The target is regulatory protein RecX from Muribaculaceae.

Target sequence: MTKKEFEERTGYTIPEDRYKEIEAMYLEAGEGIDKDAFCKDFKHHSDSVLLYRYYQQSTNLKEKLDDLRAERLETARLLIKEAADIDSATLRNQAIKLLGHKTYLREKIKLGIEFDAYDYELVTEFL

Starting binder: MLDIIDDFPGLSPRLARSAAAHVERRSRREGRSEAEARRRFRRALIFIARLQFGEDYRYNPRR

Co-folded model of the target and the binder:
Amino acid sequence: MTKKEFEERTGYTIPEDRYKEIEAMYLEAGEGIDKDAFCKDFKHHSDSVLLYRYYQQSTNLKEKLDDLRAERLETARLLIKEAADIDSATLRNQAIKLLGHKTYLREKIKLGIEFDAYDYELVTEFL
Amino acid sequence: MLDIIDDFPGLSPRLARSAAAHVERRSRREGRSEAEARRRFRRALIFIARLQFGEDYRYNPRR
């Protein structure tokens, strides 16, 4: 968000030094924060309240993303195990869709599951 | 080709030997030179080493 954009959204005219402080609070809130919501809150709250509110909001979003990433990883690990147990290319391909080739191979090593001919083909010919 | 494994201390010998066998079979099928097969095998071992030891793994050949 730019100083000009902030001034347009709030109706305030502010010194450059003050905008740098506001920009720092906006960046601490993280990506995905609605600019109109931030500017509205700025008009109604002190700096201490804004910093606290937007820091906690960013932290909550990060925690939710980390939880979703952990669930995806666990699902892919189960697919890798089952794919090896029943020799299923379909389940392997689903695990690769979730993780990508590199992470799929890394997780397979971590699980102690041996590479098959397909895994060696990936490593020796494509990656 | 198996001499290349000596440049990767600590790497799983079973994994390295299986990779070598795969490269040899594929290289024979594709008509690749010994030099090309060796280059592909070395690249594969570097990749596997990074999976096993981490992305900061440094390949330090003695040759």

All structures here are modeled, so every binding effect is a prediction rather than a measurement.

## R26→Y and F47→H

Computed for R26→Y with F47→H: much weaker binding than the starting design, which is the current lead. Binder R26 forms a salt bridge with target E121, while F47 rests against the target's L105, V123 and L127. Tyrosine gives up the charge, and histidine brings polarity to a greasy patch. Either could matter, but the variant cannot be placed reliably on the target.

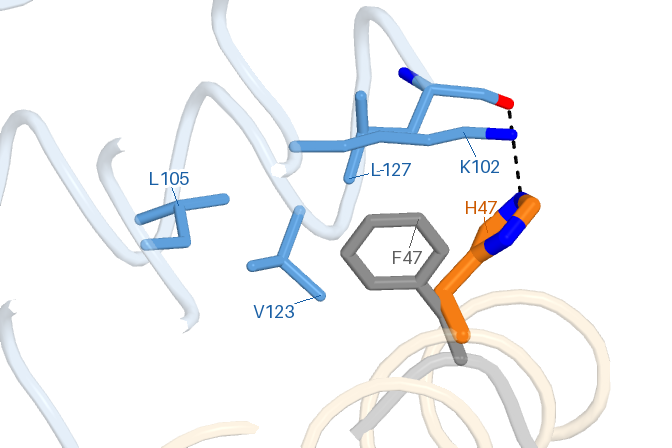
F47→H beside target K102, L105, V123 and L127, with the old side chain gray, the new one orange and target residues blue. These views use one predicted model apiece and draw its polar contacts as dashes; a bond that most other predictions lack is treated as absent in the text.

## R26→N and R32→H

The variant with R26→N and R32→H is predicted to engage the target far less strongly than the current lead. These binder arginines pair with target E121 and E125, respectively. Both replacements are shorter and largely uncharged, so lost attraction is a plausible cause, though the model settles on no clear binding mode.

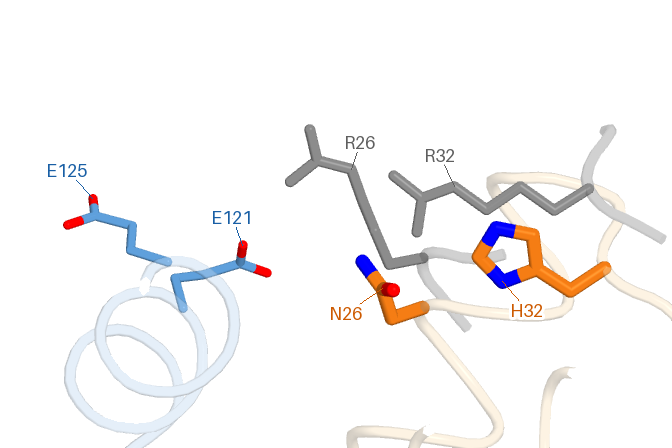
R26→N and R32→H with target E121 and E125.

## H22→R and E55→Y

Introduced together, H22→R and E55→Y give a lower predicted affinity. Binder H22 lies against target Y120, E121 and T124 and hydrogen-bonds to E121, whereas arginine keeps only a contact with E121. In the binder's loop, E55 forms salt bridges with target K102 and R106, but tyrosine finds no lasting partner. The binder also shifts, and its R40 loses a salt bridge to target E125.

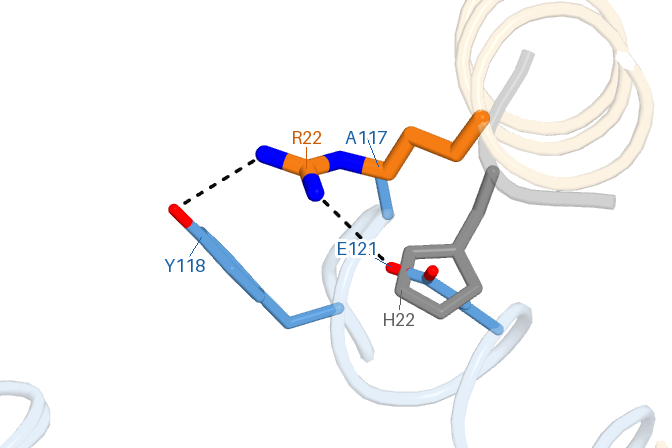
H22→R near target A117, Y118 and E121, with the old binder laid onto the new pose.

## L15→H and H22→Y

When L15→H and H22→Y are introduced, the modeled complex is much weaker. Binder L15 sits against the rings of target F115 and Y120, where a polar histidine may be unwelcome. Tyrosine keeps a ring at 22 but needs more room. With no dependable model of the complex, neither mutation can be singled out.

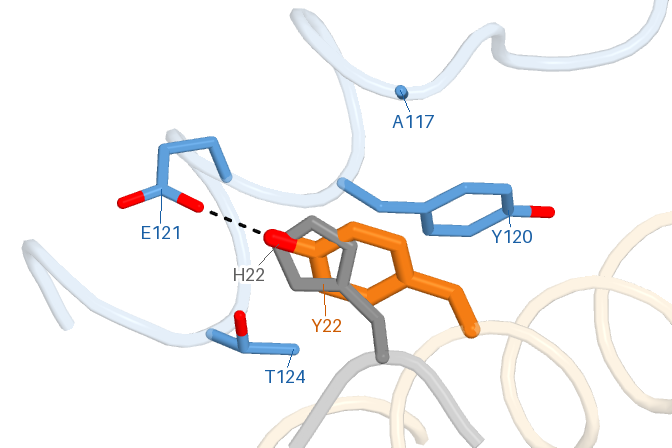
H22→Y among target A117, Y120, E121 and T124.

## D3→E and R32→L

If D3→E and R32→L were made, binding would be expected to suffer badly. Binder D3 has no regular contact with the target, and glutamate preserves its charge. That makes R32→L the likelier cause, since leucine cannot form the salt bridge to target E125, but the variant's placement is too uncertain to confirm it.

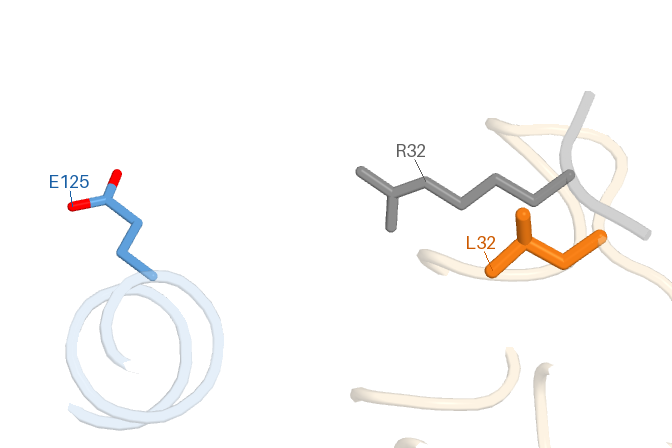
R32→L next to target E125.

## A19→L and E55→Q

Computed for A19→L with E55→Q: far weaker binding, with no convincing bound arrangement. Binder A19 sits directly against target Y120, so leucine may crowd that ring. Glutamine has roughly the shape of E55 but lacks the charge that attracts target K102 and R106.

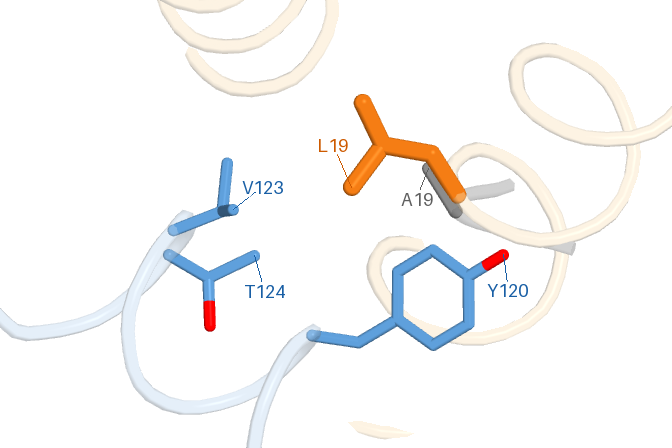
A19→L facing target Y120, V123 and T124.

## H22→M and A44→V

The variant carrying H22→M and A44→V is predicted to hold the target less strongly than the current lead. Methionine lacks the ring of binder H22 and is a poor substitute in its hydrogen bond to target E121. Binder A44 meets target V123 and T124, where a branched valine may fit awkwardly. These remain guesses, as the model is unsure where the variant sits.

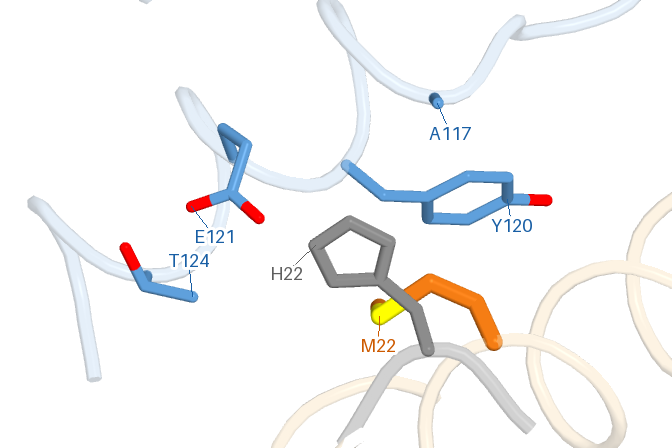
H22→M with target A117, Y120, E121 and T124.

## V23→S and R26→K

In combination, V23→S and R26→K reduce the computed affinity, and no trustworthy complex emerges. Serine removes much of the nonpolar surface that binder V23 presents to target T124. Lysine keeps the charge at 26, but may not reproduce arginine's reach and geometry toward target E121.

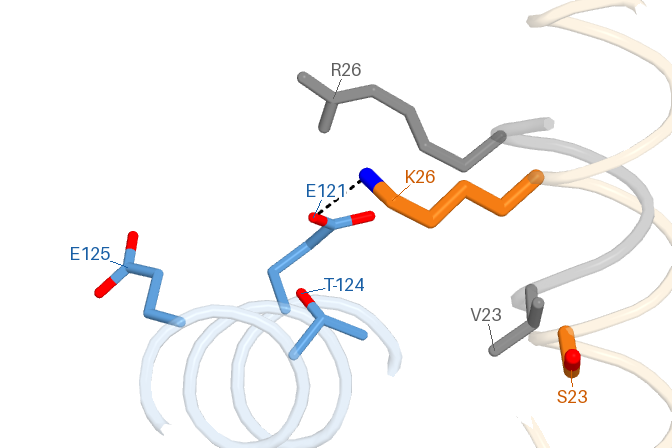
R26→K and V23→S near target E121, T124 and E125.

## S18→G and A44→M

With S18→G and A44→M in place, the predicted complex is tighter. On the binder's third helix, methionine keeps alanine's contact with target V123 and trades T124 for Y120 and L127. Its long, flexible side chain seems suited to this hydrophobic surface.

On the second helix, G18 only grazes target Y120, which serine lay against, while the backbone at binder L15 and A19 gains hydrogen bonds to that tyrosine. Glycine may be making room, though its share cannot be separated from methionine's. Both mutations go into the current lead.

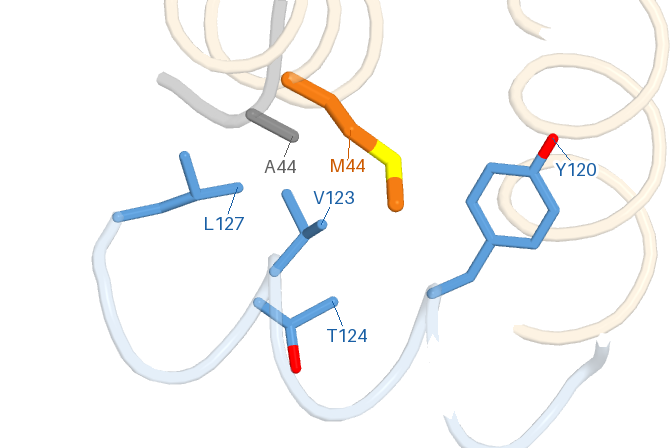
A44→M with target Y120, V123, T124 and L127.

## Q52→L and E55→D

If Q52→L and E55→D were added, predicted binding would be severely compromised. Binder position 52 touches target I109 as either glutamine or leucine, so the swap finds no new partner. The shorter D55 loses the salt bridges to target K102 and R106 and only brushes K102, which may explain the drop.

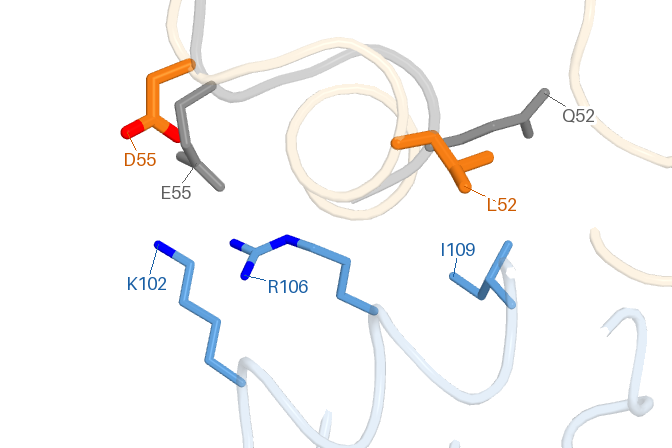
E55→D and Q52→L beside target K102, R106 and I109.

## I48→L and E55→D

Computed for I48→L with E55→D: tighter binding. This time binder D55 keeps the salt bridges to target K102 and R106, and the backbone at binder R50 and L51 gains hydrogen bonds to R106. Position 48 moves from light contact with target I109 and Y120 to light contact with F115, Y120 and V123.

Aspartate's ability to reach its partners therefore seems to depend on the neighboring residues, here L48 and Q52. Both mutations join the current lead.

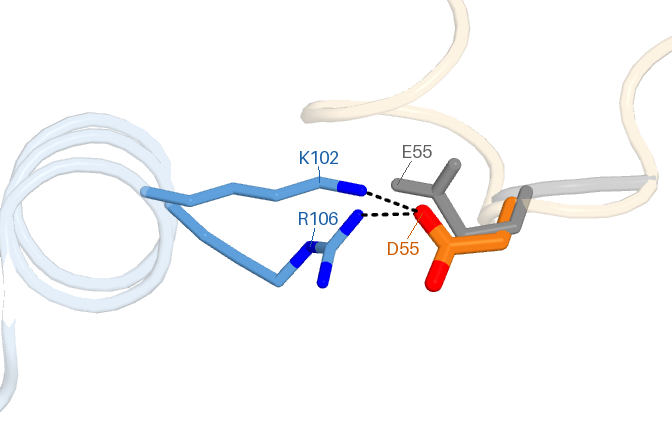
E55→D with target K102 and R106.

## M44→G and L51→A

The variant with M44→G and L51→A is expected to bind less strongly than the current lead. Glycine leaves only a faint contact with target V123 where methionine also covered Y120 and L127. Binder L51 nestles among target K102, L105, R106 and I109, and alanine reaches only R106. Binder R32 and R40 regain salt bridges to target E125, but these apparently cannot make up for the lost hydrophobic contact.

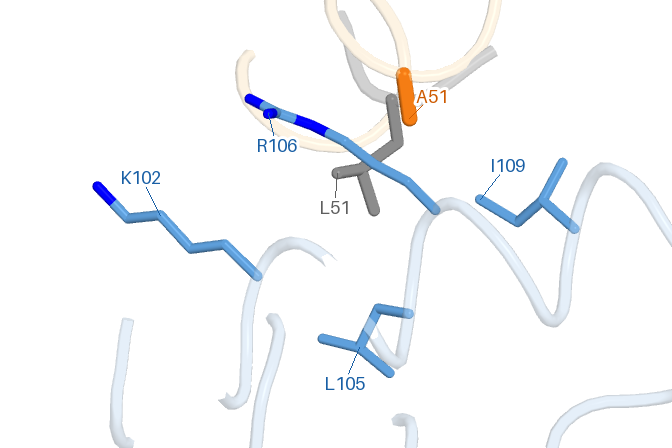
L51→A among target K102, L105, R106 and I109.

## F47→Q and L51→M

Introduced into the binder, F47→Q and L51→M give a poorer predicted affinity. Glutamine keeps the contact with target F126 but loses V123. Methionine touches target L105, I109 and F126 but lets go of K102 and R106, and the backbone hydrogen bonds from binder positions 50 and 51 to R106 disappear. Being hydrophobic may not be enough at 51 without leucine's shape.

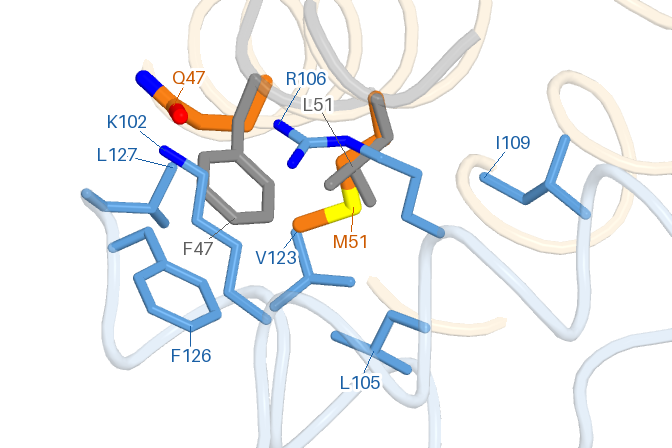
L51→M and F47→Q with target K102, L105, R106, I109, V123, F126 and L127.

## H22→F and R40→F

When H22→F and R40→F are introduced, the complex is modeled as tighter. Binder F22 gives up the hydrogen bond to target E121 but lies across Y120, E121 and T124. Binder R40 has only a marginal contact with target L127 by this stage, whereas F40 settles against both T124 and L127.

The rings probably bury more nonpolar surface. The earlier tyrosine at 22 came with L15→H in a different background, so it says little about rings in general. Both phenylalanines enter the current lead.

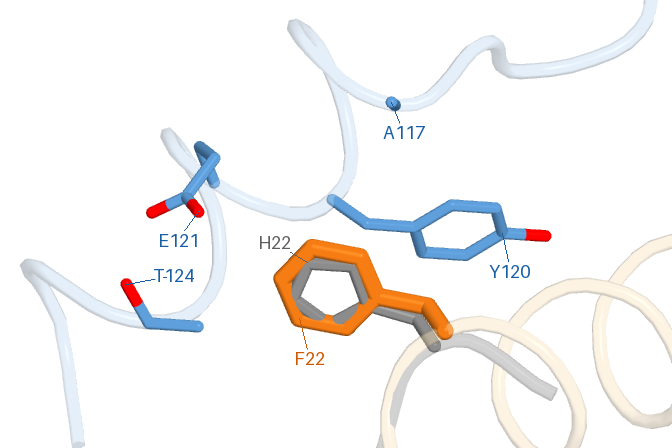
H22→F against target A117, Y120, E121 and T124.

## A19→K and L51→M

If A19→K and L51→M were made, binding would probably be much worse. Lysine puts a long, charged side chain where binder A19 closely approaches target Y120, and methionine again replaces the leucine that fits beside target R106. Crowding at 19 would agree with the earlier A19→L variant, but there is no reliable complex to inspect.

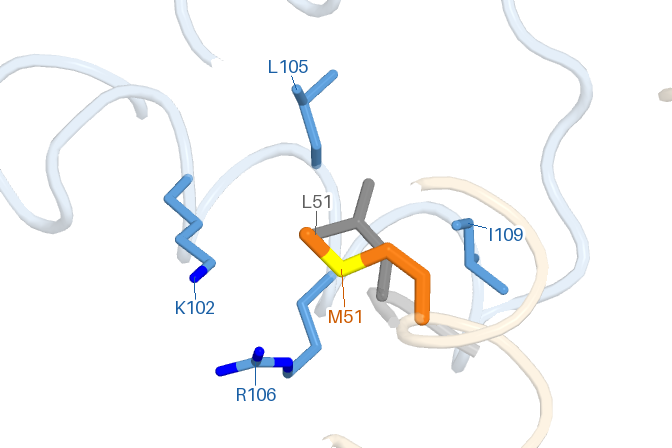
L51→M near target K102, L105, R106 and I109.

## L2→A and N60→R

Computed for L2→A with N60→R: essentially unaltered binding. Neither binder position makes lasting contact with the target before or after mutation. Binder F47 slips off target L127 at no evident cost, and the current lead stays as it is.

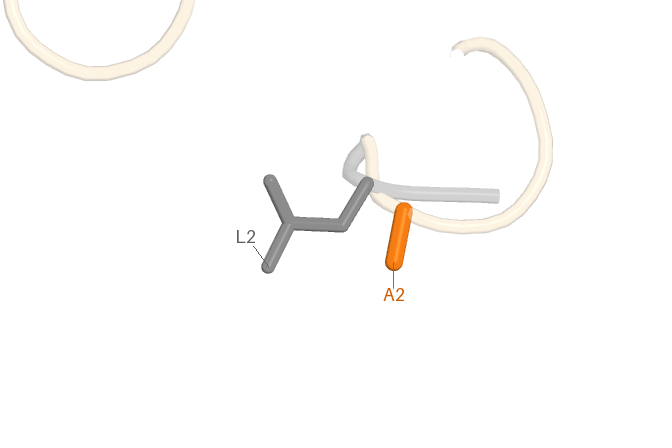
L2→A, with no target residue close enough to be drawn.

## R14→H and A19→M

The variant bearing R14→H and A19→M is predicted to engage the target much less strongly than the current lead. Binder position 14 only skims target E114 and Y120 either way. M19 keeps contact with Y120 and reaches target V123, but the backbone hydrogen bond to Y120 is gone. Binder R26 also loses a hydrogen bond to target T124, and M44 leaves Y120. Extra bulk at 19 may be disturbing the fit of both helices.

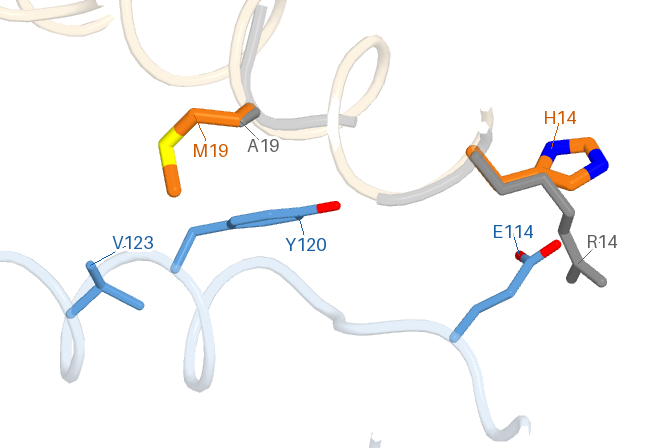
A19→M and R14→H with target E114, Y120 and V123.

## R14→Y and L51→F

Together, R14→Y and L51→F give a sharply reduced computed affinity. Binder Y14 rests against target E114, and F51 touches the same target residues as leucine. However, the backbone hydrogen bonds from binder positions 50 and 51 to target R106 are lost, as is the contact of binder Q52 with target I109. The larger ring may hold the helix away, though the mutation at 14 could also contribute.

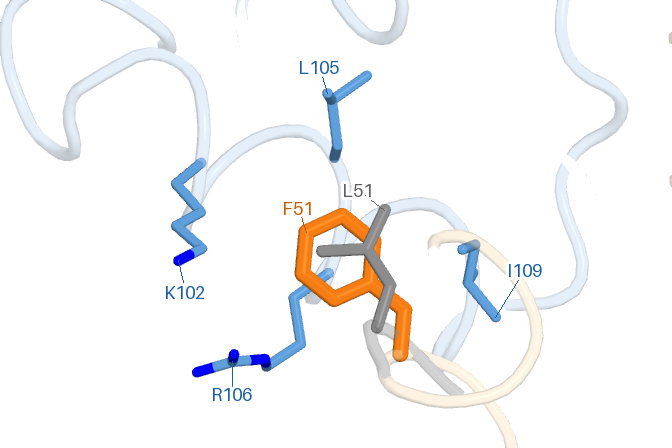
L51→F among target K102, L105, R106 and I109.

## R42→I and N60→R

When R42→I and N60→R are introduced, the predicted complex is about as tight as before. Neither the old nor the new binder side chains engage the target consistently, which fits the lack of effect. Neither mutation is kept.

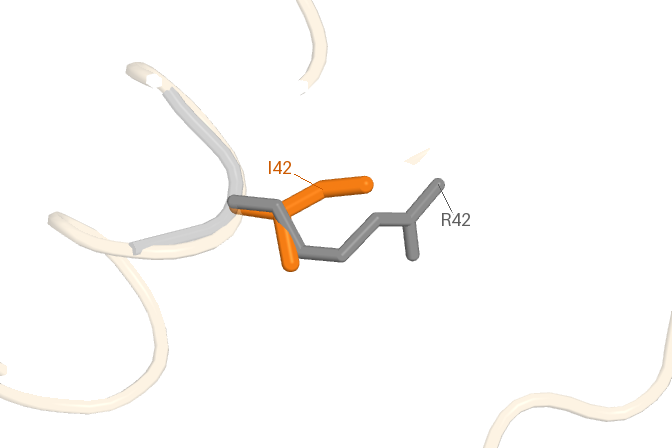
R42→I, with no target residue near enough to be shown.

## What the target wants

The best design overall carries S18→G, H22→F, R40→F, A44→M, I48→L and E55→D. It is predicted to bind far better than the starting design, with a confidently modeled interface.

Final binder: MLDIIDDFPGLSPRLARGAAAFVERRSRREGRSEAEARRFFRRMLIFLARLQFGDDYRYNPRR

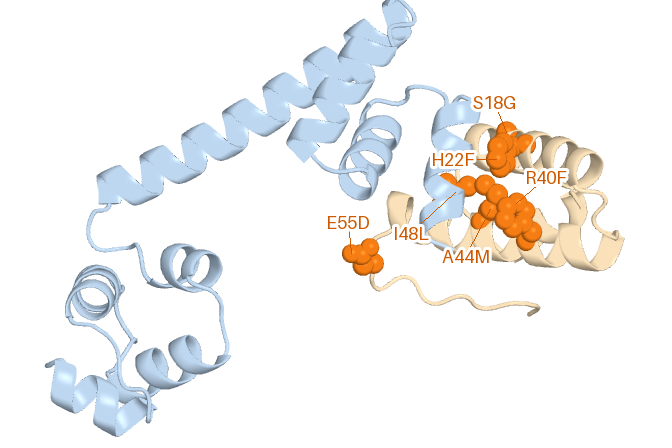
The whole final complex, with the target pale blue, the binder pale orange and side chains that differ from the start as orange spheres.

Because the mutations come in pairs, the preferences at individual positions are inferences. The predictions favor broad hydrophobic coverage of target Y120, V123, T124, F126 and L127, supplied by phenylalanines at binder positions 22, 40 and 47 and methionine at 44. Leucines at binder 15 and 48 cover target F115.

They also favor small binder residues beside target Y120, namely glycine at 18 and alanine at 19, so that the backbone can hydrogen-bond to it. Binder position 51 does best as leucine, set among target K102, L105, R106 and I109 with its backbone bonded to R106, and with Q52 alongside touching I109.

Charge pairing completes the favored interface: arginine at binder 26 for target E121, and an acidic residue at 55 that can reach target K102 and R106. Binder R32 also appears useful in the starting design, although its salt bridge to target E125 is not a feature of the final one.

The changes to avoid in the binder, going by these predictions, are bulk at 19, polar residues at 15 or 47, glycine at 44, smaller or larger replacements for L51, and loss of charge at 26 or 55. Positions 2, 42 and 60 tolerate the substitutions tried but offer no predicted gain.